# Mutations in a minibinder designed against glutaredoxin

The target is glutaredoxin from Actinomycetes.

Target sequence: MTSSPITGTTTATITLVVSSGCHFCRDAQDALEEIGHDFPIQVRSIDLRSREGLRLAQQFRASMSPLVLVDGQFLSAGRLPRGKLRAVLSARAAQARTAS

Starting binder sequence: NLEKEIDKELKKLEKLLKKYNKLVNKPYKNDEDPPGIYIIPFLGNVKVVRYYADGKYEELIIVDYENEKKLKKDLKKLRKISKKVRKEIKELEQ

Predicted complex (target, then binder):
Amino acid sequence: MTSSPITGTTTATITLVVSSGCHFCRDAQDALEEIGHDFPIQVRSIDLRSREGLRLAQQFRASMSPLVLVDGQFLSAGRLPRGKLRAVLSARAAQARTAS
Amino acid sequence: NLEKEIDKELKKLEKLLKKYNKLVNKPYKNDEDPPGIYIIPFLGNVKVVRYYADGKYEELIIVDYENEKKLKKDLKKLRKISKKVRKEIKELEQ
């Protein structure tokens, strides 16, 4: 598997709002590590009980951990959907190619 | 007290769910979204959530420890969920 970034694609920012003792938070971190081998991503982890974490949870009406955003847009709350994330990142990469 | 009893029941359920999830997860590979039942803490709440193979989910119960009037009902419902999971484990093992 190549780690080379796709031409014309900037790094996607993945925001992960996590809580301690959260099985799906560890699952999300594992998923992001795997997916990061295929797509240029930067993960920003935010504690749910922090000021920003609570604000984001309220903004997106999240009722489960983790809350996951891609470039500030809602992806999921609860178990991270690996297929959906890969599809979003693939579409992002394809769109960057046609815009450049 | 009721909070301690709920915590005991959730711990019992967690053990059952480890076995349950292993059984229902068996035909799935690592990178799929397998079905299962999970206990999910969130702020002052704890949820028990059933995930289906297509990624959809159903909230079986939400326990809000700050809602003391509801905790007795929640404990009864958790015990019913545990009974149902035990029954489903038996069916899967046949």

All structures and outcomes described here are computed predictions, and none comes from an experiment.

1. Together, K26P, V46I, E59P and Y65P are predicted to impair binding severely. Of these binder positions, only Glu59 in the third strand reaches the target, grazing its Ser63, and the variant has no reliable bound pose. Prolines in a helix and a strand may disturb the fold, although no single mutation can be blamed. The starting design remains the parent, the best design so far, on which each step builds.

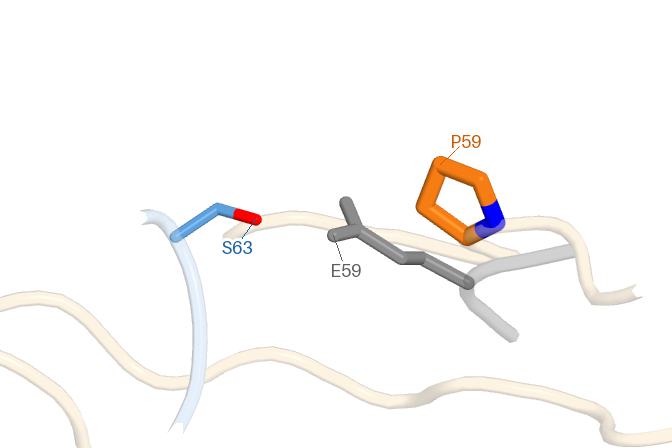
E59P beside target Ser63, with the old side chain in gray, the new one in orange and target residues in blue, as in all close-ups. Dashes in these pictures mark polar contacts in a single prediction; the text follows the consensus of the predictions, so the two can differ.

2. Our calculations indicate that Y51L strongly disfavors complex formation with the target. Tyr51, in the binder's second strand, rests against target Phe24 and Arg79 and hydrogen-bonds to the Arg79 backbone. Leucine keeps a hydrophobic surface but lacks both the ring and the hydroxyl, which may explain why no dependable pose emerges.

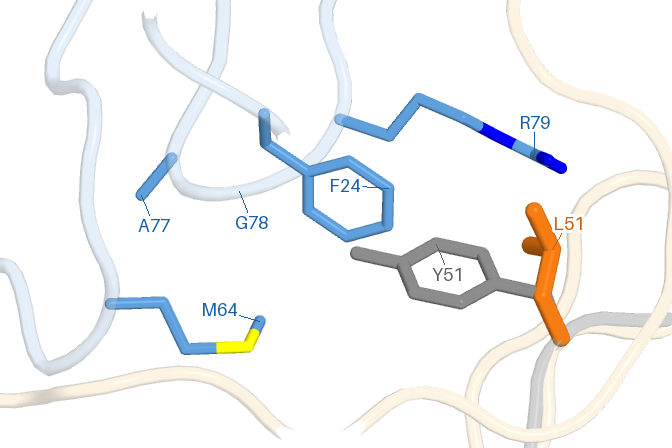
Y51L laid onto the parent's pose, near target Phe24, Met64 and Arg79.

3. With Y51Q, the binder appears in the model to bind the target far less tightly, and its placement is uncertain. Glutamine can form hydrogen bonds, but it is shorter than tyrosine and offers target Phe24 no aromatic face. Polarity alone seems insufficient here.

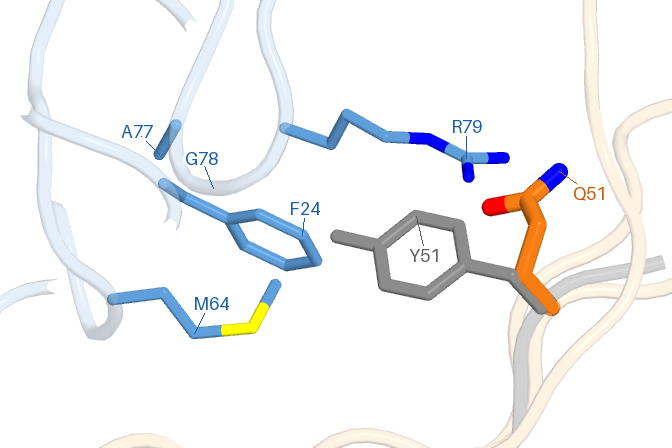
Y51Q superimposed on the parent's pose, with target Phe24, Met64 and Arg79.

4. Y38E is expected to impair binding. Tyr38, in the binder's first strand, lies against target His23 and Phe24, whereas glutamate retains only the Phe24 contact. Elsewhere, binder Leu43 loses target Leu54, while binder Asp33 gains contact with target Pro81 and hydrogen bonds to the backbone of Arg82 and Gly83. These gains do not compensate, suggesting that a ring suits position 38 better than a carboxylate.

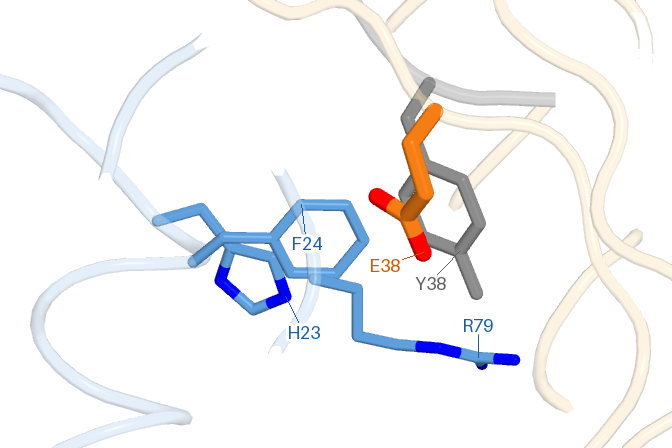
Y38E near target His23, Phe24 and Arg79.

5. Our calculations indicate that F42L with L43A strongly disfavors the complex, leaving no credible pose. In the parent, Phe42 of the first strand nestles among target Leu48, Ala62, Ser63, Met64 and Ser65. Leu43, in the following loop, touches target Leu48 and Leu54 and hydrogen-bonds through its backbone to Arg49. Both replacements remove hydrophobic bulk from this patch, but their effects cannot be separated.

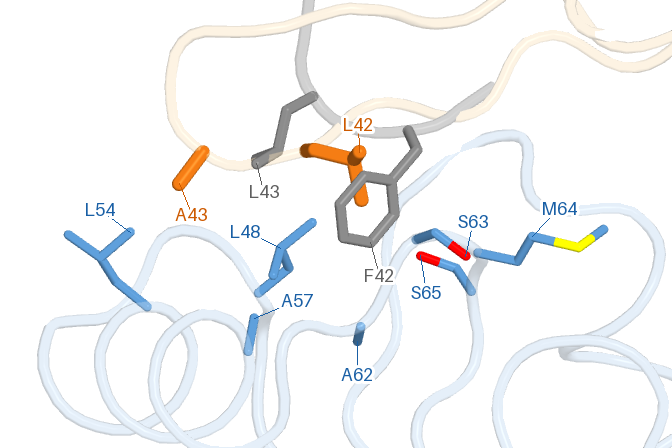
F42L and L43A with target Leu48, Leu54 and the stretch from Ala62 to Ser65.

6. With L43G alone, the modelled binder appears to bind much less tightly, and the prediction fails to settle on a pose. Glycine has no side chain to lay against target Leu48 and Leu54, and it makes a loop more flexible. Either effect could account for the loss, which arises even with binder Phe42 intact.

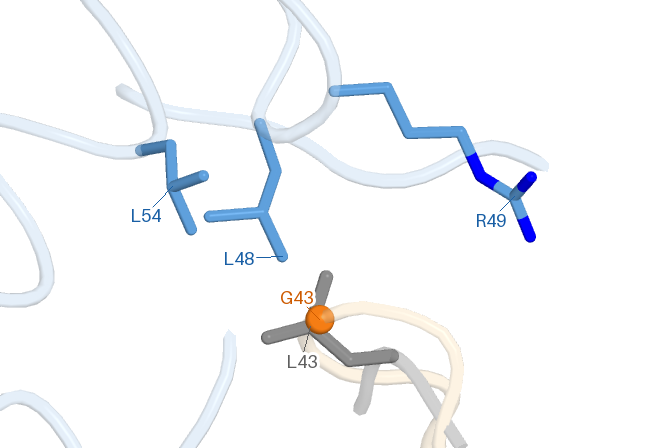
L43G near target Leu48, Arg49 and Leu54.

7. Y51R is predicted to impair binding greatly and yields no trustworthy pose. Arginine is long and can donate hydrogen bonds, but it would bring a positive charge close to target Arg79. Since leucine and glutamine also fare badly, the likelier common cause is the loss of tyrosine's paired ring and hydroxyl.

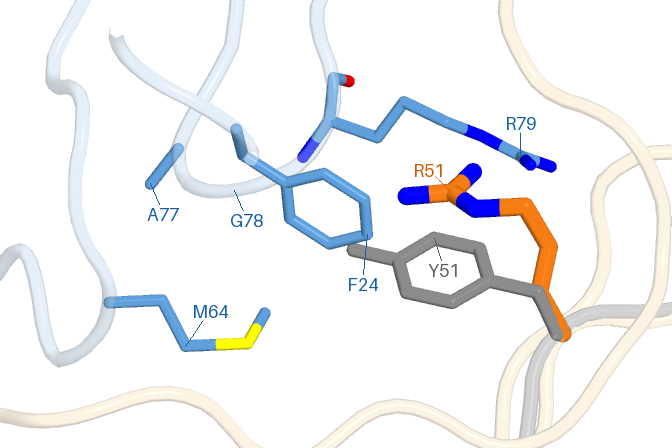
Y51R placed on the parent's pose, beside target Phe24, Met64 and Arg79.

8. Our calculations indicate that E59G strongly disfavors complex formation, with no well-defined pose. The faint contact between binder Glu59 and target Ser63 does not explain so large an effect. Glycine, like the proline of step 1, is a poor strand former and may weaken the binder's sheet.

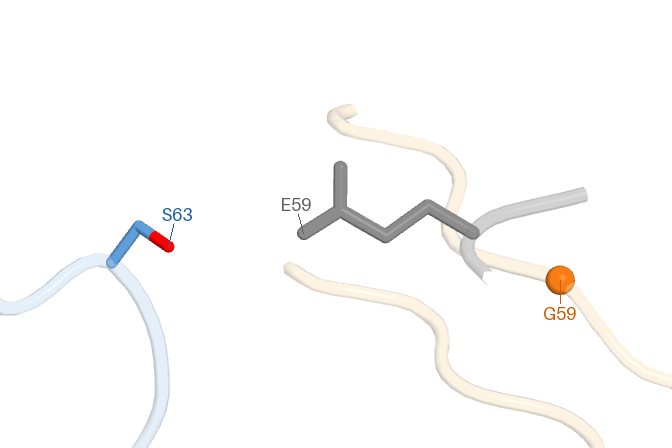
E59G overlaid on the parent's pose, next to target Ser63.

9. With I40M and K56D, the binder appears in the model to bind more tightly. Met40, in the first strand, touches target Phe24 and Met64 as isoleucine did, while position 56 in the third strand has no lasting target contact before or after. Binder Asp33 gains a hydrogen bond to the target Arg82 backbone, and binder Lys47 loses one to the Ser63 backbone. Flexible methionine may fit the hydrophobic surface better, but neither mutation is tested alone. Both pass into the new parent.

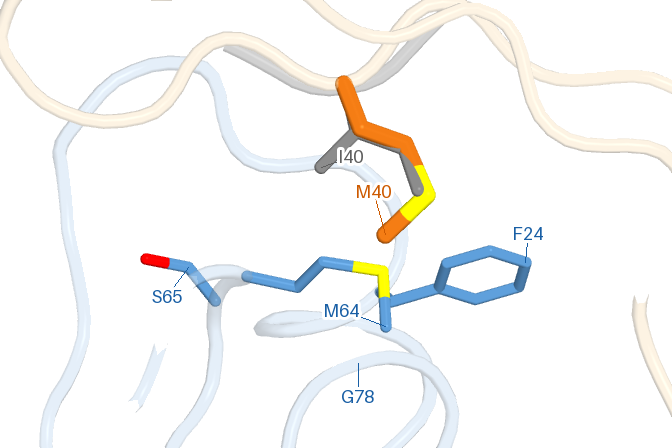
I40M among target Phe24, Met64, Ser65 and Gly78.

10. Y38H is predicted to improve binding. Histidine preserves tyrosine's contacts with target His23 and Phe24 and adds a hydrogen bond to His23, so a compact polar ring seems to supply what glutamate could not. Binder Met40 now reaches His23 too, and binder Asp33 and Lys47 hydrogen-bond to the backbone of target Gly83 and Ser63, respectively. The gain comes despite the loss of a salt bridge from Asp33 to target Arg82 and of Leu43's contact with target Leu54. His38 is carried forward.

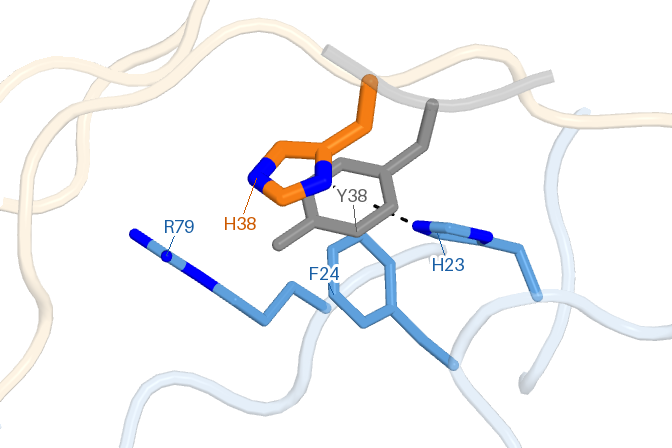
Y38H with target His23, Phe24 and Arg79.

11. Our calculations indicate that I61V is roughly neutral toward complex formation. Neither residue at this third-strand position engages the target consistently, and both are branched hydrophobics well suited to a sheet. The parent is unchanged.

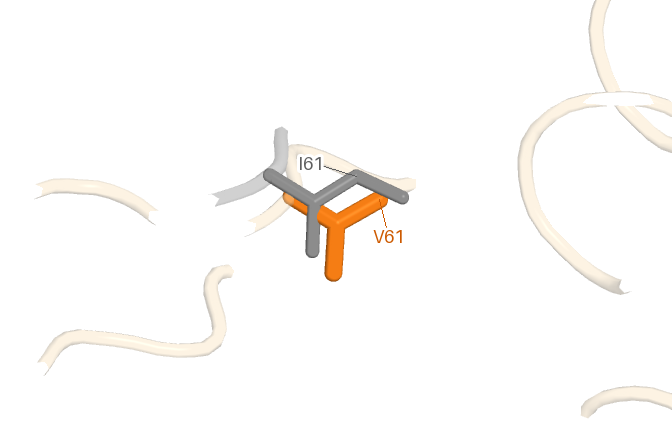
I61V, with no target residue near enough to be drawn.

12. With E59W and I81T, the binder is predicted to bind about as tightly as the parent. Trp59 leans on target Ser63 and Met64, which glutamate only brushed, and binder Val49 also gains Met64. However, binder Lys47 loses a hydrogen bond to Ser63 and its contact with Met64, so the changes may cancel. Position 81, in the second helix, stays off the interface. Neither mutation is retained at this step.

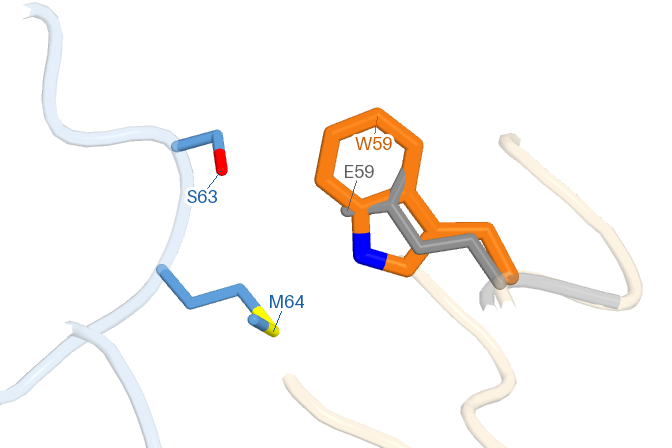
E59W beside target Ser63 and Met64.

13. The combination of P27L, N30D, E59W and E66K is expected to improve binding. Trp59 rests on target Ser63, and binder Lys47 gives up the same interactions as in step 12. Leu27 in the first helix and the loop residues Asp30 and Lys66 make no persistent target contact, although Asn30 had grazed target Arg82. Binder Glu32 now lies against Arg82 and forms a salt bridge with target Arg86. A better-placed acidic loop may underlie the gain, but no individual mutation can be credited. This variant becomes the parent.

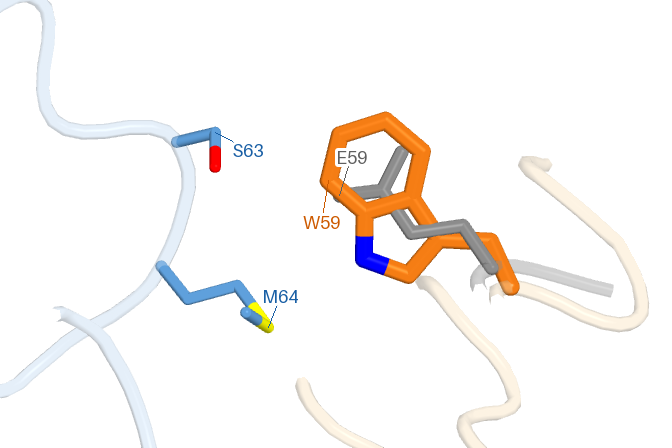
E59W shown with target Ser63 and Met64.

14. Our calculations indicate that K26E with I81T is about neutral toward complex formation. Both positions lie in binder helices and lack stable target contacts before and after, which is consistent with even a charge reversal having little effect. The parent stays as it is.

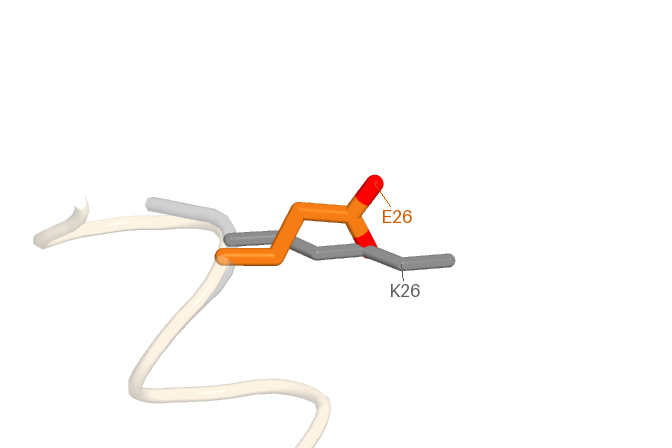
K26E, with no target residue within drawing range.

15. With E32W, H38V, F42L and Y51H, the modelled binder appears to bind far less tightly, and no convincing pose is computed. The mutations remove the carboxylate that pairs with target Arg86, the ring that hydrogen-bonds to His23, the phenyl group between Leu48 and Met64, and the hydroxyl that reaches Arg79. Any of these losses could contribute. F42L again belongs to a poorly performing set, without having been isolated.

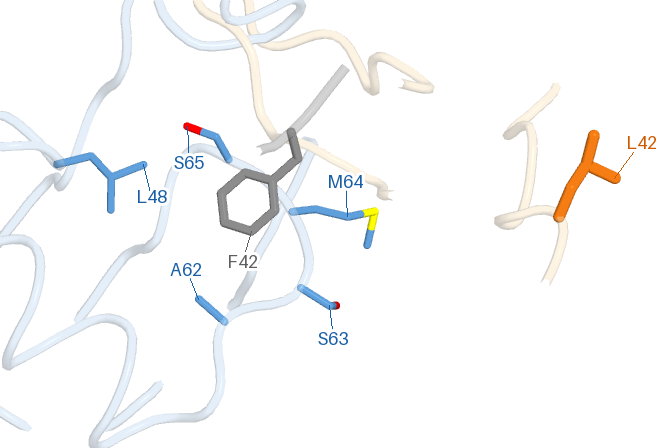
F42L laid onto the parent's pose, among target Leu48 and Ala62 to Ser65.

16. E32A with D33E is predicted to impair binding severely. In this binder loop, Ala32 still touches target Arg82 but cannot pair with Arg86, and relief from the like charge of target Glu34 apparently does not make up for it. Asp33 contacts target Pro81 and Arg82 and hydrogen-bonds to the backbone of Arg82 and Gly83. The longer Glu33 keeps only the Arg82 hydrogen bond and leans toward Arg79 instead. Binder Met40 also loses target His23 and Gly78, and the variant is set aside.

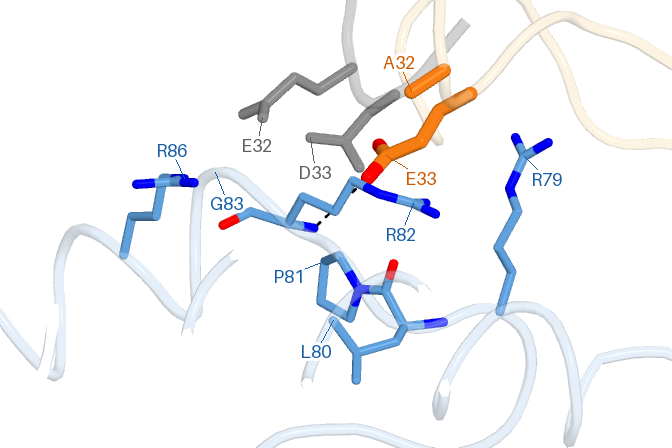
E32A and D33E near target Arg79 to Gly83 and Arg86.

17. Our calculations indicate that E32Q with D33E disfavors complex formation, though less than the previous pair. Gln32 touches target Arg82 and hydrogen-bonds to Glu34, but the Arg86 salt bridge is absent. Glu33 keeps Pro81 and the Arg82 backbone hydrogen bond while losing the bond to Gly83, and binder Met40 loses target Gly78. The two variants differ only at position 32, so glutamine seems better tolerated there than alanine, at least beside Glu33. The parent is retained.

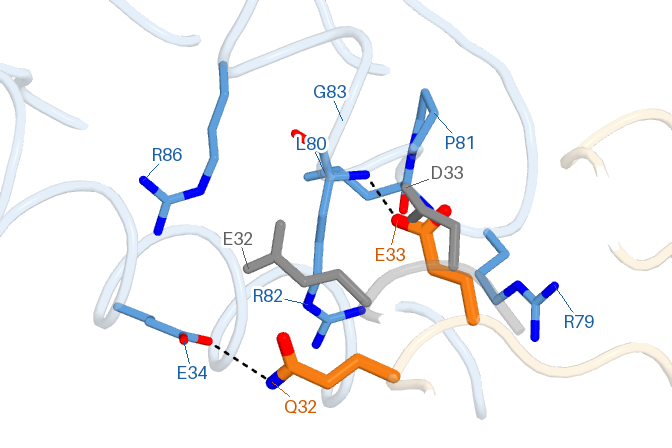
E32Q and D33E with target Glu34, Arg79 to Gly83, and Arg86.

The best design overall is that of step 13, which carries P27L, N30D, Y38H, I40M, K56D, E59W and E66K. It has a confidently modelled interface and is predicted to bind far better than the starting design.

Final binder sequence: NLEKEIDKELKKLEKLLKKYNKLVNKLYKDDEDPPGIHIMPFLGNVKVVRYYADGDYEWLIIVDYKNEKKLKKDLKKLRKISKKVRKEIKELEQ

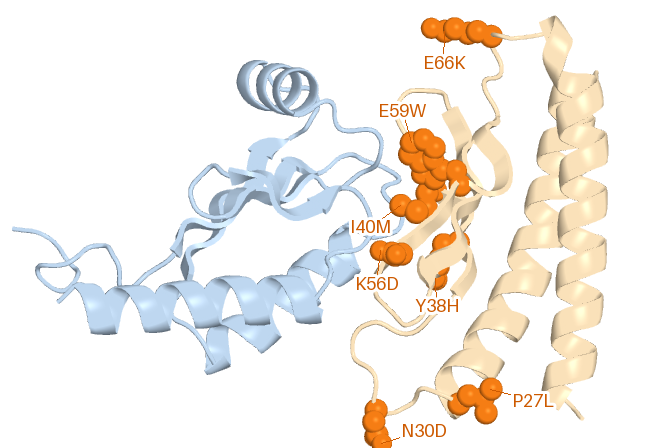
The final complex, with the target in pale blue, the binder in pale orange and the side chains that differ from the start as orange spheres.

Against this glutaredoxin, the predictions favor a binder sheet that presents rings and hydrophobic side chains to the target's loops. Binder position 51 prefers tyrosine, whose ring meets target Phe24 and whose hydroxyl can reach the Arg79 backbone. Position 38 does best with histidine, which both touches and hydrogen-bonds to target His23. Met40 spans target His23, Phe24, Met64 and Gly78, and Phe42 and Leu43 supply bulk around target Leu48, although the evidence for Met40 and Phe42 comes from combined mutations.

Around this core, the predictions favor an acidic binder loop, with Glu32 paired to target Arg86 and the short Asp33 meeting the backbone of Arg82 and Gly83. Binder Pro34, Lys47 and Tyr57 add contacts with target Arg79, Ser63 and Met64, respectively, but are never varied. Position 59 accommodates glutamate or tryptophan. The changes to avoid are glycine at 43 or 59, glutamate at 38, leucine, glutamine or arginine at 51, and neutralizing position 32 while lengthening 33. Prolines within the binder's helices and strands are also best treated with caution.